# An antibody Fv against CsgF, swap by swap

An arginine sits in a loop of CsgF, a bacterial curli assembly and transport component, and in the starting model both chains of an antibody Fv met around it. Nothing here was tested experimentally; structures and outcomes alike are computed predictions.

Target: MRKANFLLLALAVSAPALADELLESYVTRLGANDHFNSSGQRLTSPALIIRQDRANFHKFGMRDPEDQSDVFFQDANNRELLQQFLSQGHTSSSAYRIIVNGQPLIRVNVYRSRQGDYVDVDIVGE

Starting Fv: VH: QITLKESGPTLVKPTQTLTLTCTVSGFSLTSHDVHWIRQPPGKALEWLGVIWVAGNTRYNAAFMSRLTITKDNSKNQVVLTMNNMDPVDTATYYCARGSGKELSFAYWGQGTLVTVSS VL: DIQMTQSPSSLSASVGDRVTITCKASQDIQIFLAWYQQKPGKAPKLLIYDASNRHTGVPDRFSGSGYGTDFTFTISSLQPEDIATYFCQQSYQFPWTFGQGTKLEIK

Co-folded model of the target and the binder:
Amino acid sequence: MRKANFLLLALAVSAPALADELLESYVTRLGANDHFNSSGQRLTSPALIIRQDRANFHKFGMRDPEDQSDVFFQDANNRELLQQFLSQGHTSSSAYRIIVNGQPLIRVNVYRSRQGDYVDVDIVGE
Amino acid sequence: QITLKESGPTLVKPTQTLTLTCTVSGFSLTSHDVHWIRQPPGKALEWLGVIWVAGNTRYNAAFMSRLTITKDNSKNQVVLTMNNMDPVDTATYYCARGSGKELSFAYWGQGTLVTVSS
Amino acid sequence: DIQMTQSPSSLSASVGDRVTITCKASQDIQIFLAWYQQKPGKAPKLLIYDASNRHTGVPDRFSGSGYGTDFTFTISSLQPEDIATYFCQQSYQFPWTFGQGTKLEIK
Repeated sequence: MRKANFLLLALAVSAPALADELLESYVTRLGANDHFNSSGQRLTSPALIIRQDRANFHKFGMRDPEDQSDVFFQDANNRELLQQFLSQGHTSSSAYRIIVNGQPLIRVNVYRSRQGDYVDVDIVGE
Repeated sequence: QITLKESGPTLVKPTQTLTLTCTVSGFSLTSHDVHWIRQPPGKALEWLGVIWVAGNTRYNAAFMSRLTITKDNSKNQVVLTMNNMDPVDTATYYCARGSGKELSFAYWGQGTLVTVSS
Repeated sequence: DIQMTQSPSSLSASVGDRVTITCKASQDIQIFLAWYQQKPGKAPKLLIYDASNRHTGVPDRFSGSGYGTDFTFTISSLQPEDIATYFCQQSYQFPWTFGQGTKLEIK
């Protein structure tokens, strides 16, 4: 007599991975002015240059024609955290070199994850 | 073709105000900064100041009390005003453009010699 | 202000010679140094930016190197058309400042 072995195959339905929330995206030109602090010293950190662009835009009203507005970096506290946001993001080393050594048109994407907020930067023009 | 050209008086008396105009072509003042630099005869170049794309300025502190840089984007003109001229201000005055990606002067005007004497 | 000191102040060399000019910054300027050529009665011409990068159209015989305070400009094989004054400029800290220049002549 054959015993029928019923093997219950439990289908593990993996929940879809939650995509991180895109909070905001904006395009801006990192112009020559964005590469110097208020004392006139050259900035050589990508985070400081991107912070300077938003401080120029929001705090000082110094806006290049290609600069888009944003809400996230109206908050000076968020501008101060730019190094942390970039370190937790996915910006390439080649993008960082272009930011420091050029005046690129960039897209800044601000994301929220379970681990906190982070920023990805893309070079979108020279 | 990118060009910059300085125009204005070549002879100024001591105490008078110098006004020089840099007329640009082949690029927009809404996309590039313009600098003023001078060269006294036989001496090193001296950076005077910059007007940024956004219209704000930075001046060399040595000249800051008597130096003003303005621009009119629609006229393609950048204007240098320097008050209280002295014979030591005799120099060739240049306007120059930053090079876009690199922060160096790739484009210069031909320069204009300004002589300050009684 | 950051002072830029060039050496030598003048120099004579023969066609085909290697020419070396130095520029010393009074403070650390990292790589933010440019080299210019200026012929009599003409505006300066950019040759080298960011210490070592040739500007577009500049012949390969022109080169630069350095980091921090000590910078070198080299012409590997001097040509007759290279008669000019050469000078450095720092772009690290405003006011931007220039070396006094090196006058290069052909023997």

Numbering is sequential along each chain. Binder residues are marked HC (heavy chain) or LC (light chain), and unmarked residues are the target's.

That arginine, Arg42, and the loop leading to it from Phe36 faced mainly the LC. HC CDR2 lay against helical Ala32 and Asn33 and a second loop, Met62 to Pro65. Each step was made on the best design so far, the working design.

## 1. HC Arg58 to Lys

Carrying HC Arg58 to Lys, the modelled complex appeared less stable than the starting one. The arginine had hydrogen-bonded to the backbone of Asn37, whereas the variant could not be placed reliably. Lysine keeps the charge, so the guanidinium's reach and geometry probably mattered.

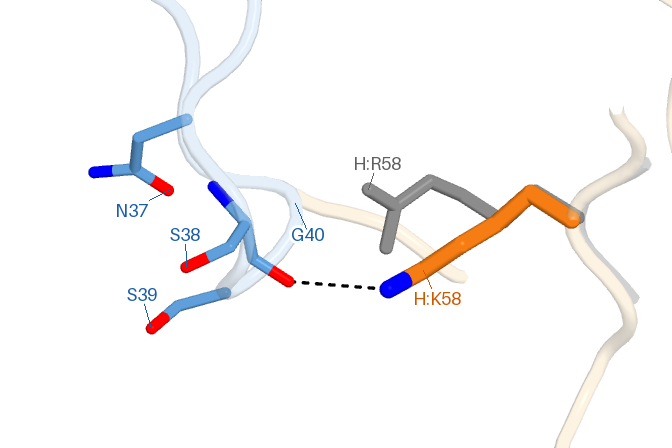
HC Arg58 to Lys beside Asn37 to Gly40, with the old side chain gray, the new one orange and target residues blue. In every panel, a dashed line is a polar contact in that particular model; the text counts only contacts that most of the models share.

## 2. LC Phe32 to Thr

With LC Phe32 to Thr in place, the binder was predicted to fall far short of the working design. The ring had rested against Arg42 and Thr44, and no dependable binding mode emerged without it. Threonine is probably too short to cover that surface.

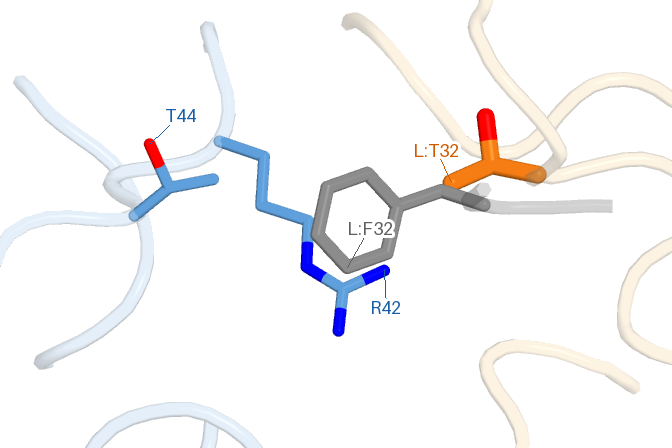
LC Phe32 to Thr, with target Arg42 and Thr44.

## 3. HC Trp52 to His and LC Gln93 to Asn

The variant combining HC Trp52 to His and LC Gln93 to Asn was expected to bind far worse. The indole had covered Ala32 and Asn33, while the glutamine lay against Gln41 and hydrogen-bonded to the Ser39 backbone. Both replacements are smaller and may not reach, but the new geometry was uncertain and neither swap can be blamed alone.

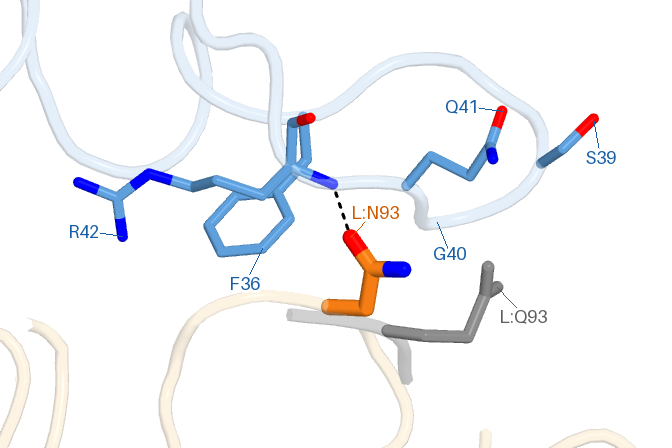
LC Gln93 to Asn, with target Phe36 and Ser39 to Arg42.

## 4. LC Phe32 to Gln

As far as predicted binding went, LC Phe32 to Gln was strongly detrimental. The model offered no trustworthy replacement for the contacts with Arg42 and Thr44. Glutamine is longer than threonine yet also fared badly, suggesting that the arginine favors a flat aromatic face here.

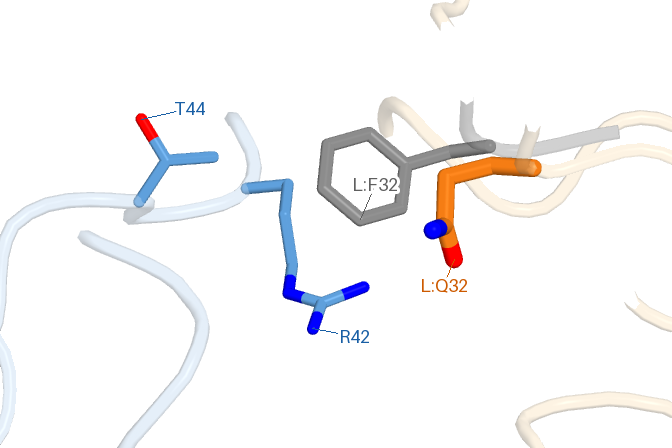
LC Phe32 to Gln, with target Arg42 and Thr44.

## 5. HC Gly98 to Leu

HC Gly98 to Leu was computed to be favorable for binding and entered the working design. The glycine, in HC CDR3, had made no consistent target contact; leucine grazed Ala32 and Gln103, while LC Tyr92 lost its packing against Arg42. Such light contacts hardly explain the gain, though leucine may fill space or restrain the loop.

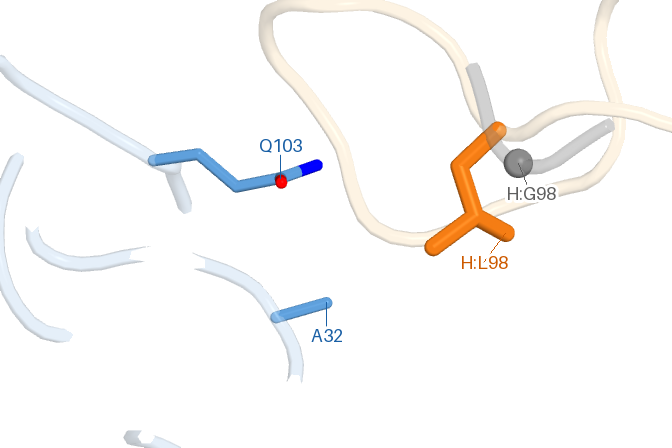
HC Gly98 to Leu, with target Ala32 and Gln103.

## 6. LC Phe94 to Ala

Introducing LC Phe94 to Ala sharply decreased predicted affinity. The phenylalanine had pressed against Phe36 and Gly40, with a main-chain hydrogen bond to the latter. The variant found no convincing fit. Alanine could still form that bond in principle, so the missing ring is the likelier cause.

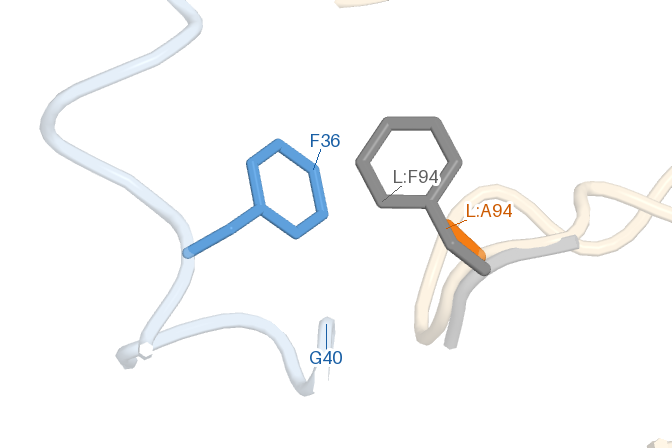
LC Phe94 to Ala, laid onto the earlier design's pose, with target Phe36 and Gly40.

## 7. HC Trp52 to Asn

Carrying HC Trp52 to Asn, the modelled complex appeared far less stable than the working design's. Its arrangement was unresolved, but a small polar amide is presumably a poor substitute for an indole spread over Ala32 and Asn33. Unlike step 3, this swap isolated the tryptophan.

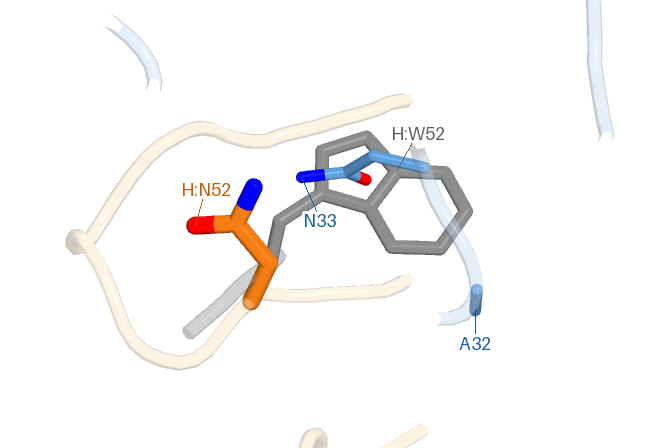
HC Trp52 to Asn, with target Ala32 and Asn33.

## 8. HC Asp33 to Ala and LC Ser91 to Asp

With HC Asp33 to Ala and LC Ser91 to Asp in place, the binder was predicted to underperform the working design badly. HC Asp33 had only brushed Ala32 and Gln103, and LC Ser91 had hydrogen-bonded to Arg42. A carboxylate near arginine looks attractive, but no reliable structure supported a salt bridge. Burying the charge may have been costly, or HC Asp33 may have mattered; the pair leaves this open.

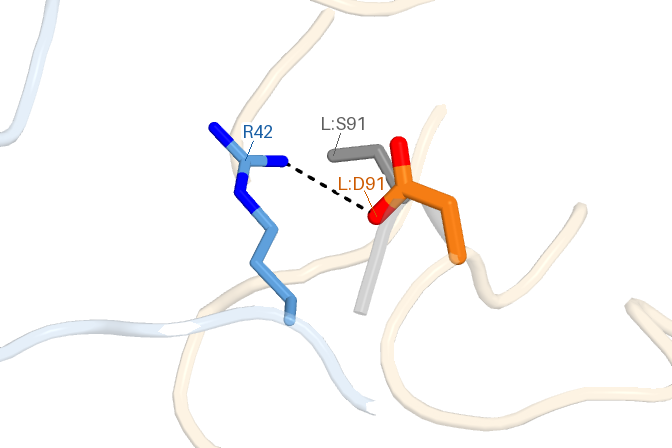
LC Ser91 to Asp, with target Arg42.

## 9. LC Ser91 to Thr

The LC Ser91 to Thr variant was expected to bind better and became the working design. Threonine kept the hydrogen bond to Arg42. Elsewhere, LC Asp50 gained a salt bridge to that arginine, and HC Leu103 lost its packing against Gln103. The added methyl may help hold the hydroxyl in a useful orientation.

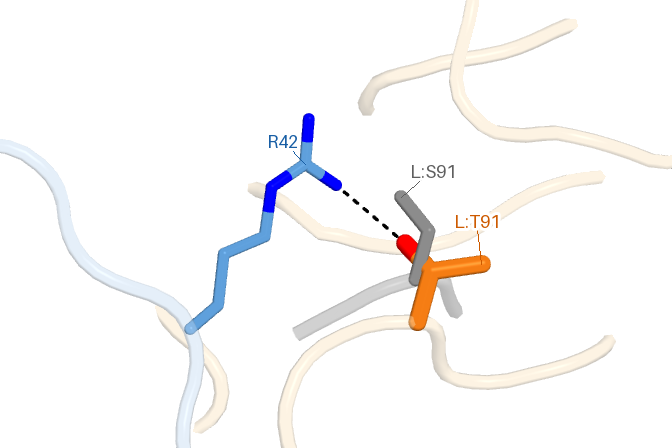
LC Ser91 to Thr, with target Arg42.

## 10. HC Thr30 to Met and HC Lys101 to Ser

For predicted binding, HC Thr30 to Met together with HC Lys101 to Ser was about neutral, and neither was kept. Methionine settled against Pro65, which threonine had only skimmed. Serine retained lysine's light contact with target Asn101 and Gly102 but not Gln103. The effects may have been small or may have cancelled.

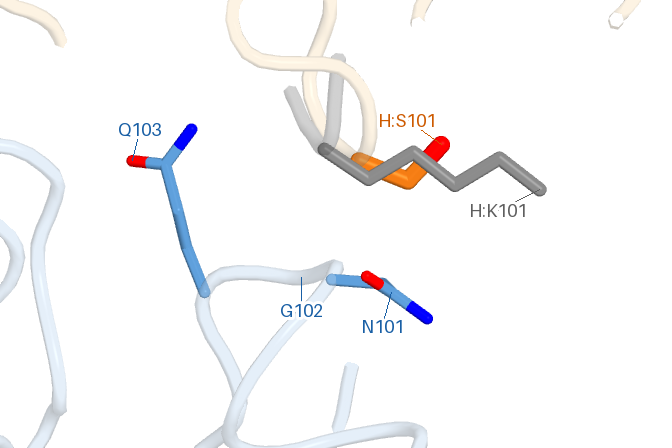
HC Lys101 to Ser, with target Asn101, Gly102 and Gln103.

## 11. LC Trp96 to Val

LC Trp96 to Val was computed to be highly unfavorable for binding. The indole had leaned on Phe36, and the variant could not be positioned with any certainty. Valine is hydrophobic too, so size or aromatic character seems to be what counted.

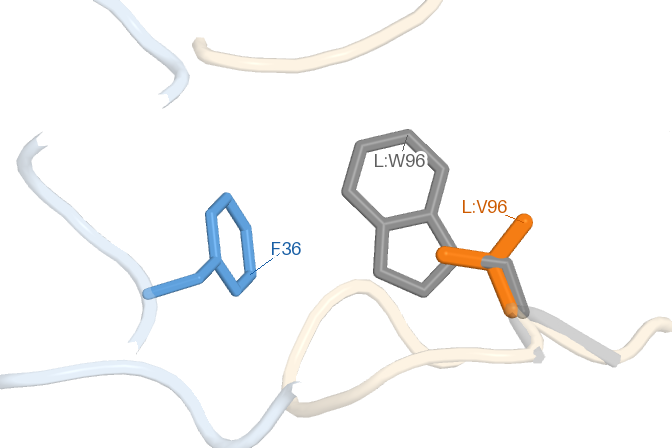
LC Trp96 to Val, laid onto the earlier design's pose, with target Phe36.

## 12. HC Lys101 to Ala and HC Glu102 to Asn

Introducing HC Lys101 to Ala and HC Glu102 to Asn increased predicted affinity, and both joined the working design. Alanine kept lysine's glancing contact with target Asn101 and Gly102 but not Gln103. Asparagine brushed all of these, where glutamate had had no steady partner.

HC Ser99 gained a backbone hydrogen bond to Gln103, while the salt bridge from LC Asp50 to Arg42 disappeared. Shorter, uncharged side chains may have let the loop seat better, though neither swap can take sole credit.

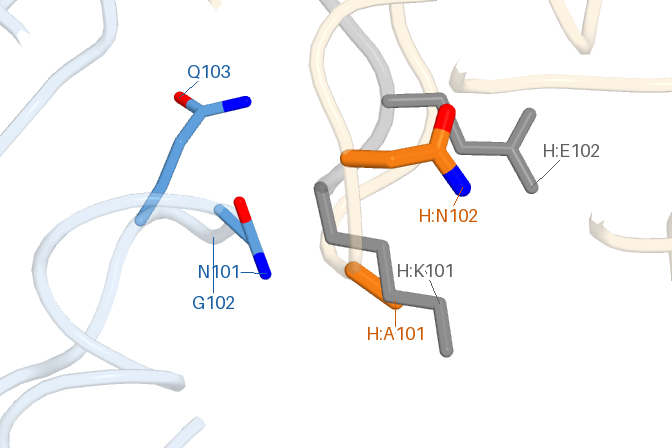
HC Lys101 to Ala and HC Glu102 to Asn, with target Asn101, Gly102 and Gln103.

## 13. LC Asp50 to Glu

Carrying LC Asp50 to Glu, the modelled complex appeared about as stable as before, so aspartate stayed. It had been in marginal contact with Arg42 and Asn101. The longer glutamate lay against Asn101 without restoring the salt bridge.

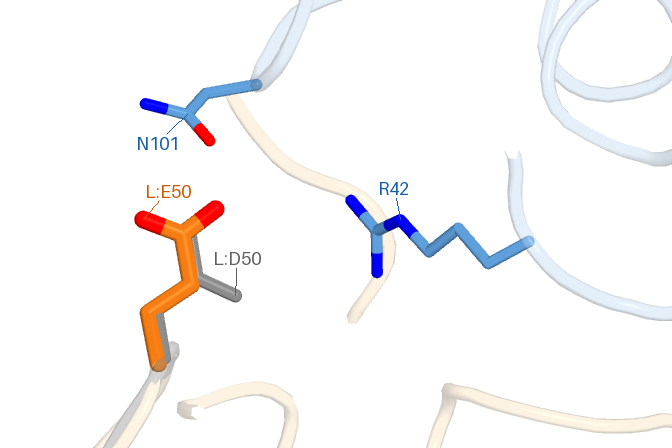
LC Asp50 to Glu, with target Arg42 and Asn101.

## 14. HC Asn102 to Tyr

With HC Asn102 to Tyr in place, the binder was predicted to roughly match the working design, which was retained. Tyrosine, like asparagine, only skimmed target Asn101, Gly102 and Gln103, so its ring apparently found little extra surface to bury.

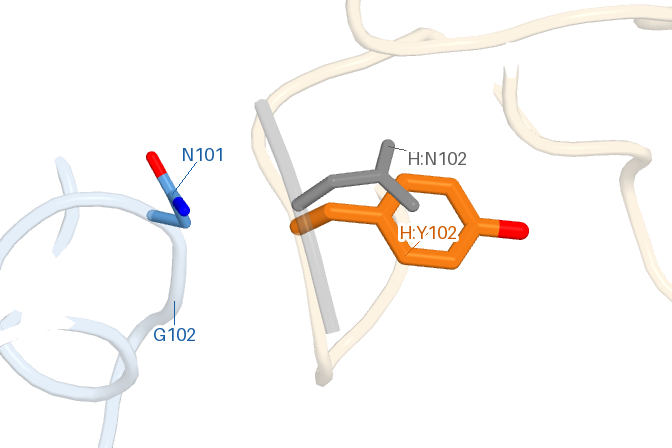
HC Asn102 to Tyr, with target Asn101 and Gly102.

## 15. HC Ser99 to Lys

The HC Ser99 to Lys variant was expected to bind worse. The backbone hydrogen bond to Gln103 vanished, and lysine made no lasting target contact. Its length or charge may have shifted the loop.

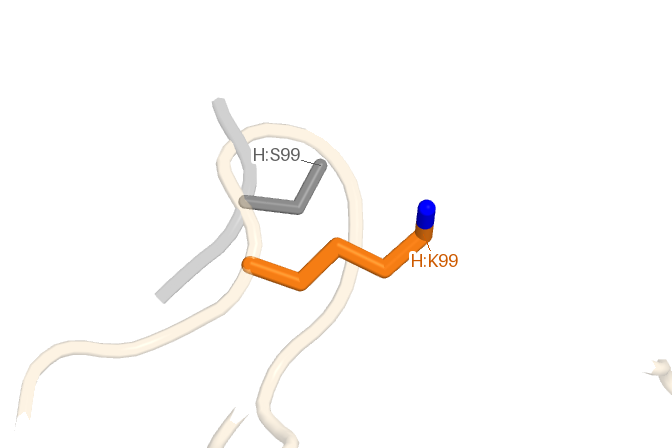
Close-up of HC Ser99 to Lys, with no target residue near enough to draw.

## 16. HC Ser99 to Asn

As far as predicted binding went, HC Ser99 to Asn was about neutral, and serine stayed. Asparagine preserved the backbone hydrogen bond to Gln103. Taken with lysine, this suggests that the side chain matters mainly through its effect on that bond.

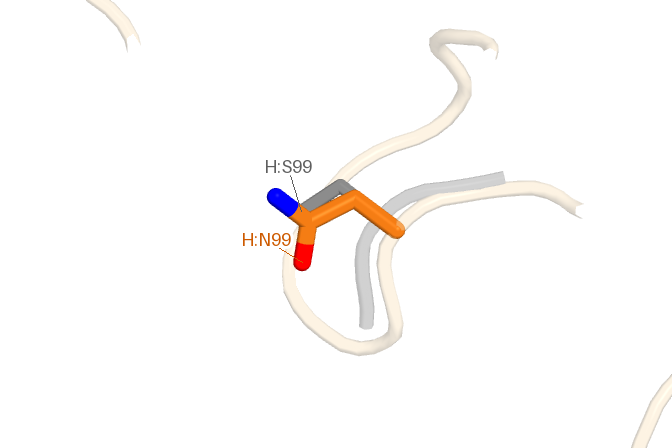
Close-up of HC Ser99 to Asn, with no target residue near enough to draw.

## The resulting design

The best design was that of step 12, carrying HC Gly98 to Leu, HC Lys101 to Ala, HC Glu102 to Asn and LC Ser91 to Thr. It was predicted to bind far better than the start, with moderate confidence in the modelled interface.

Final Fv: VH: QITLKESGPTLVKPTQTLTLTCTVSGFSLTSHDVHWIRQPPGKALEWLGVIWVAGNTRYNAAFMSRLTITKDNSKNQVVLTMNNMDPVDTATYYCARLSGANLSFAYWGQGTLVTVSS VL: DIQMTQSPSSLSASVGDRVTITCKASQDIQIFLAWYQQKPGKAPKLLIYDASNRHTGVPDRFSGSGYGTDFTFTISSLQPEDIATYFCQQTYQFPWTFGQGTKLEIK

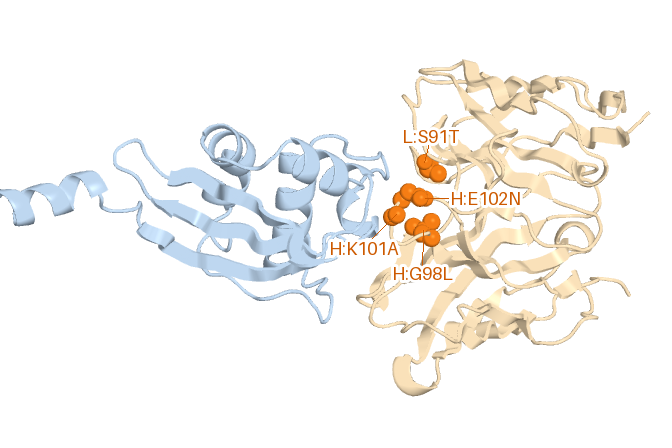
The whole final complex, target pale blue and binder pale orange, with side chains that differ from the start as orange spheres.

## What CsgF wants from a binder

The predictions favor large aromatics at the core: LC Phe32 against Arg42 and Thr44, LC Phe94 and LC Trp96 around Phe36, and HC Trp52 over Ala32 and Asn33. HC Leu103 also contacted Phe36 and Arg42, and LC Tyr92 lay along Gln41 and Arg42, though neither was varied.

For polar contacts, they favor threonine at LC 91 beside Arg42, arginine at HC 58 reaching the Asn37 backbone, and a compact residue at HC 99 that preserves the bond to Gln103. Nearby, they prefer leucine to glycine at HC 98, and an uncharged pair at HC 101 and 102.

They argue against shrinking the aromatics or placing lysine at HC 58 or 99. Aspartate at LC 91 and asparagine at LC 93 are suspect, but were seen only in paired swaps. Extra bulk at HC 30, HC 102 or LC 50 brought no predicted gain.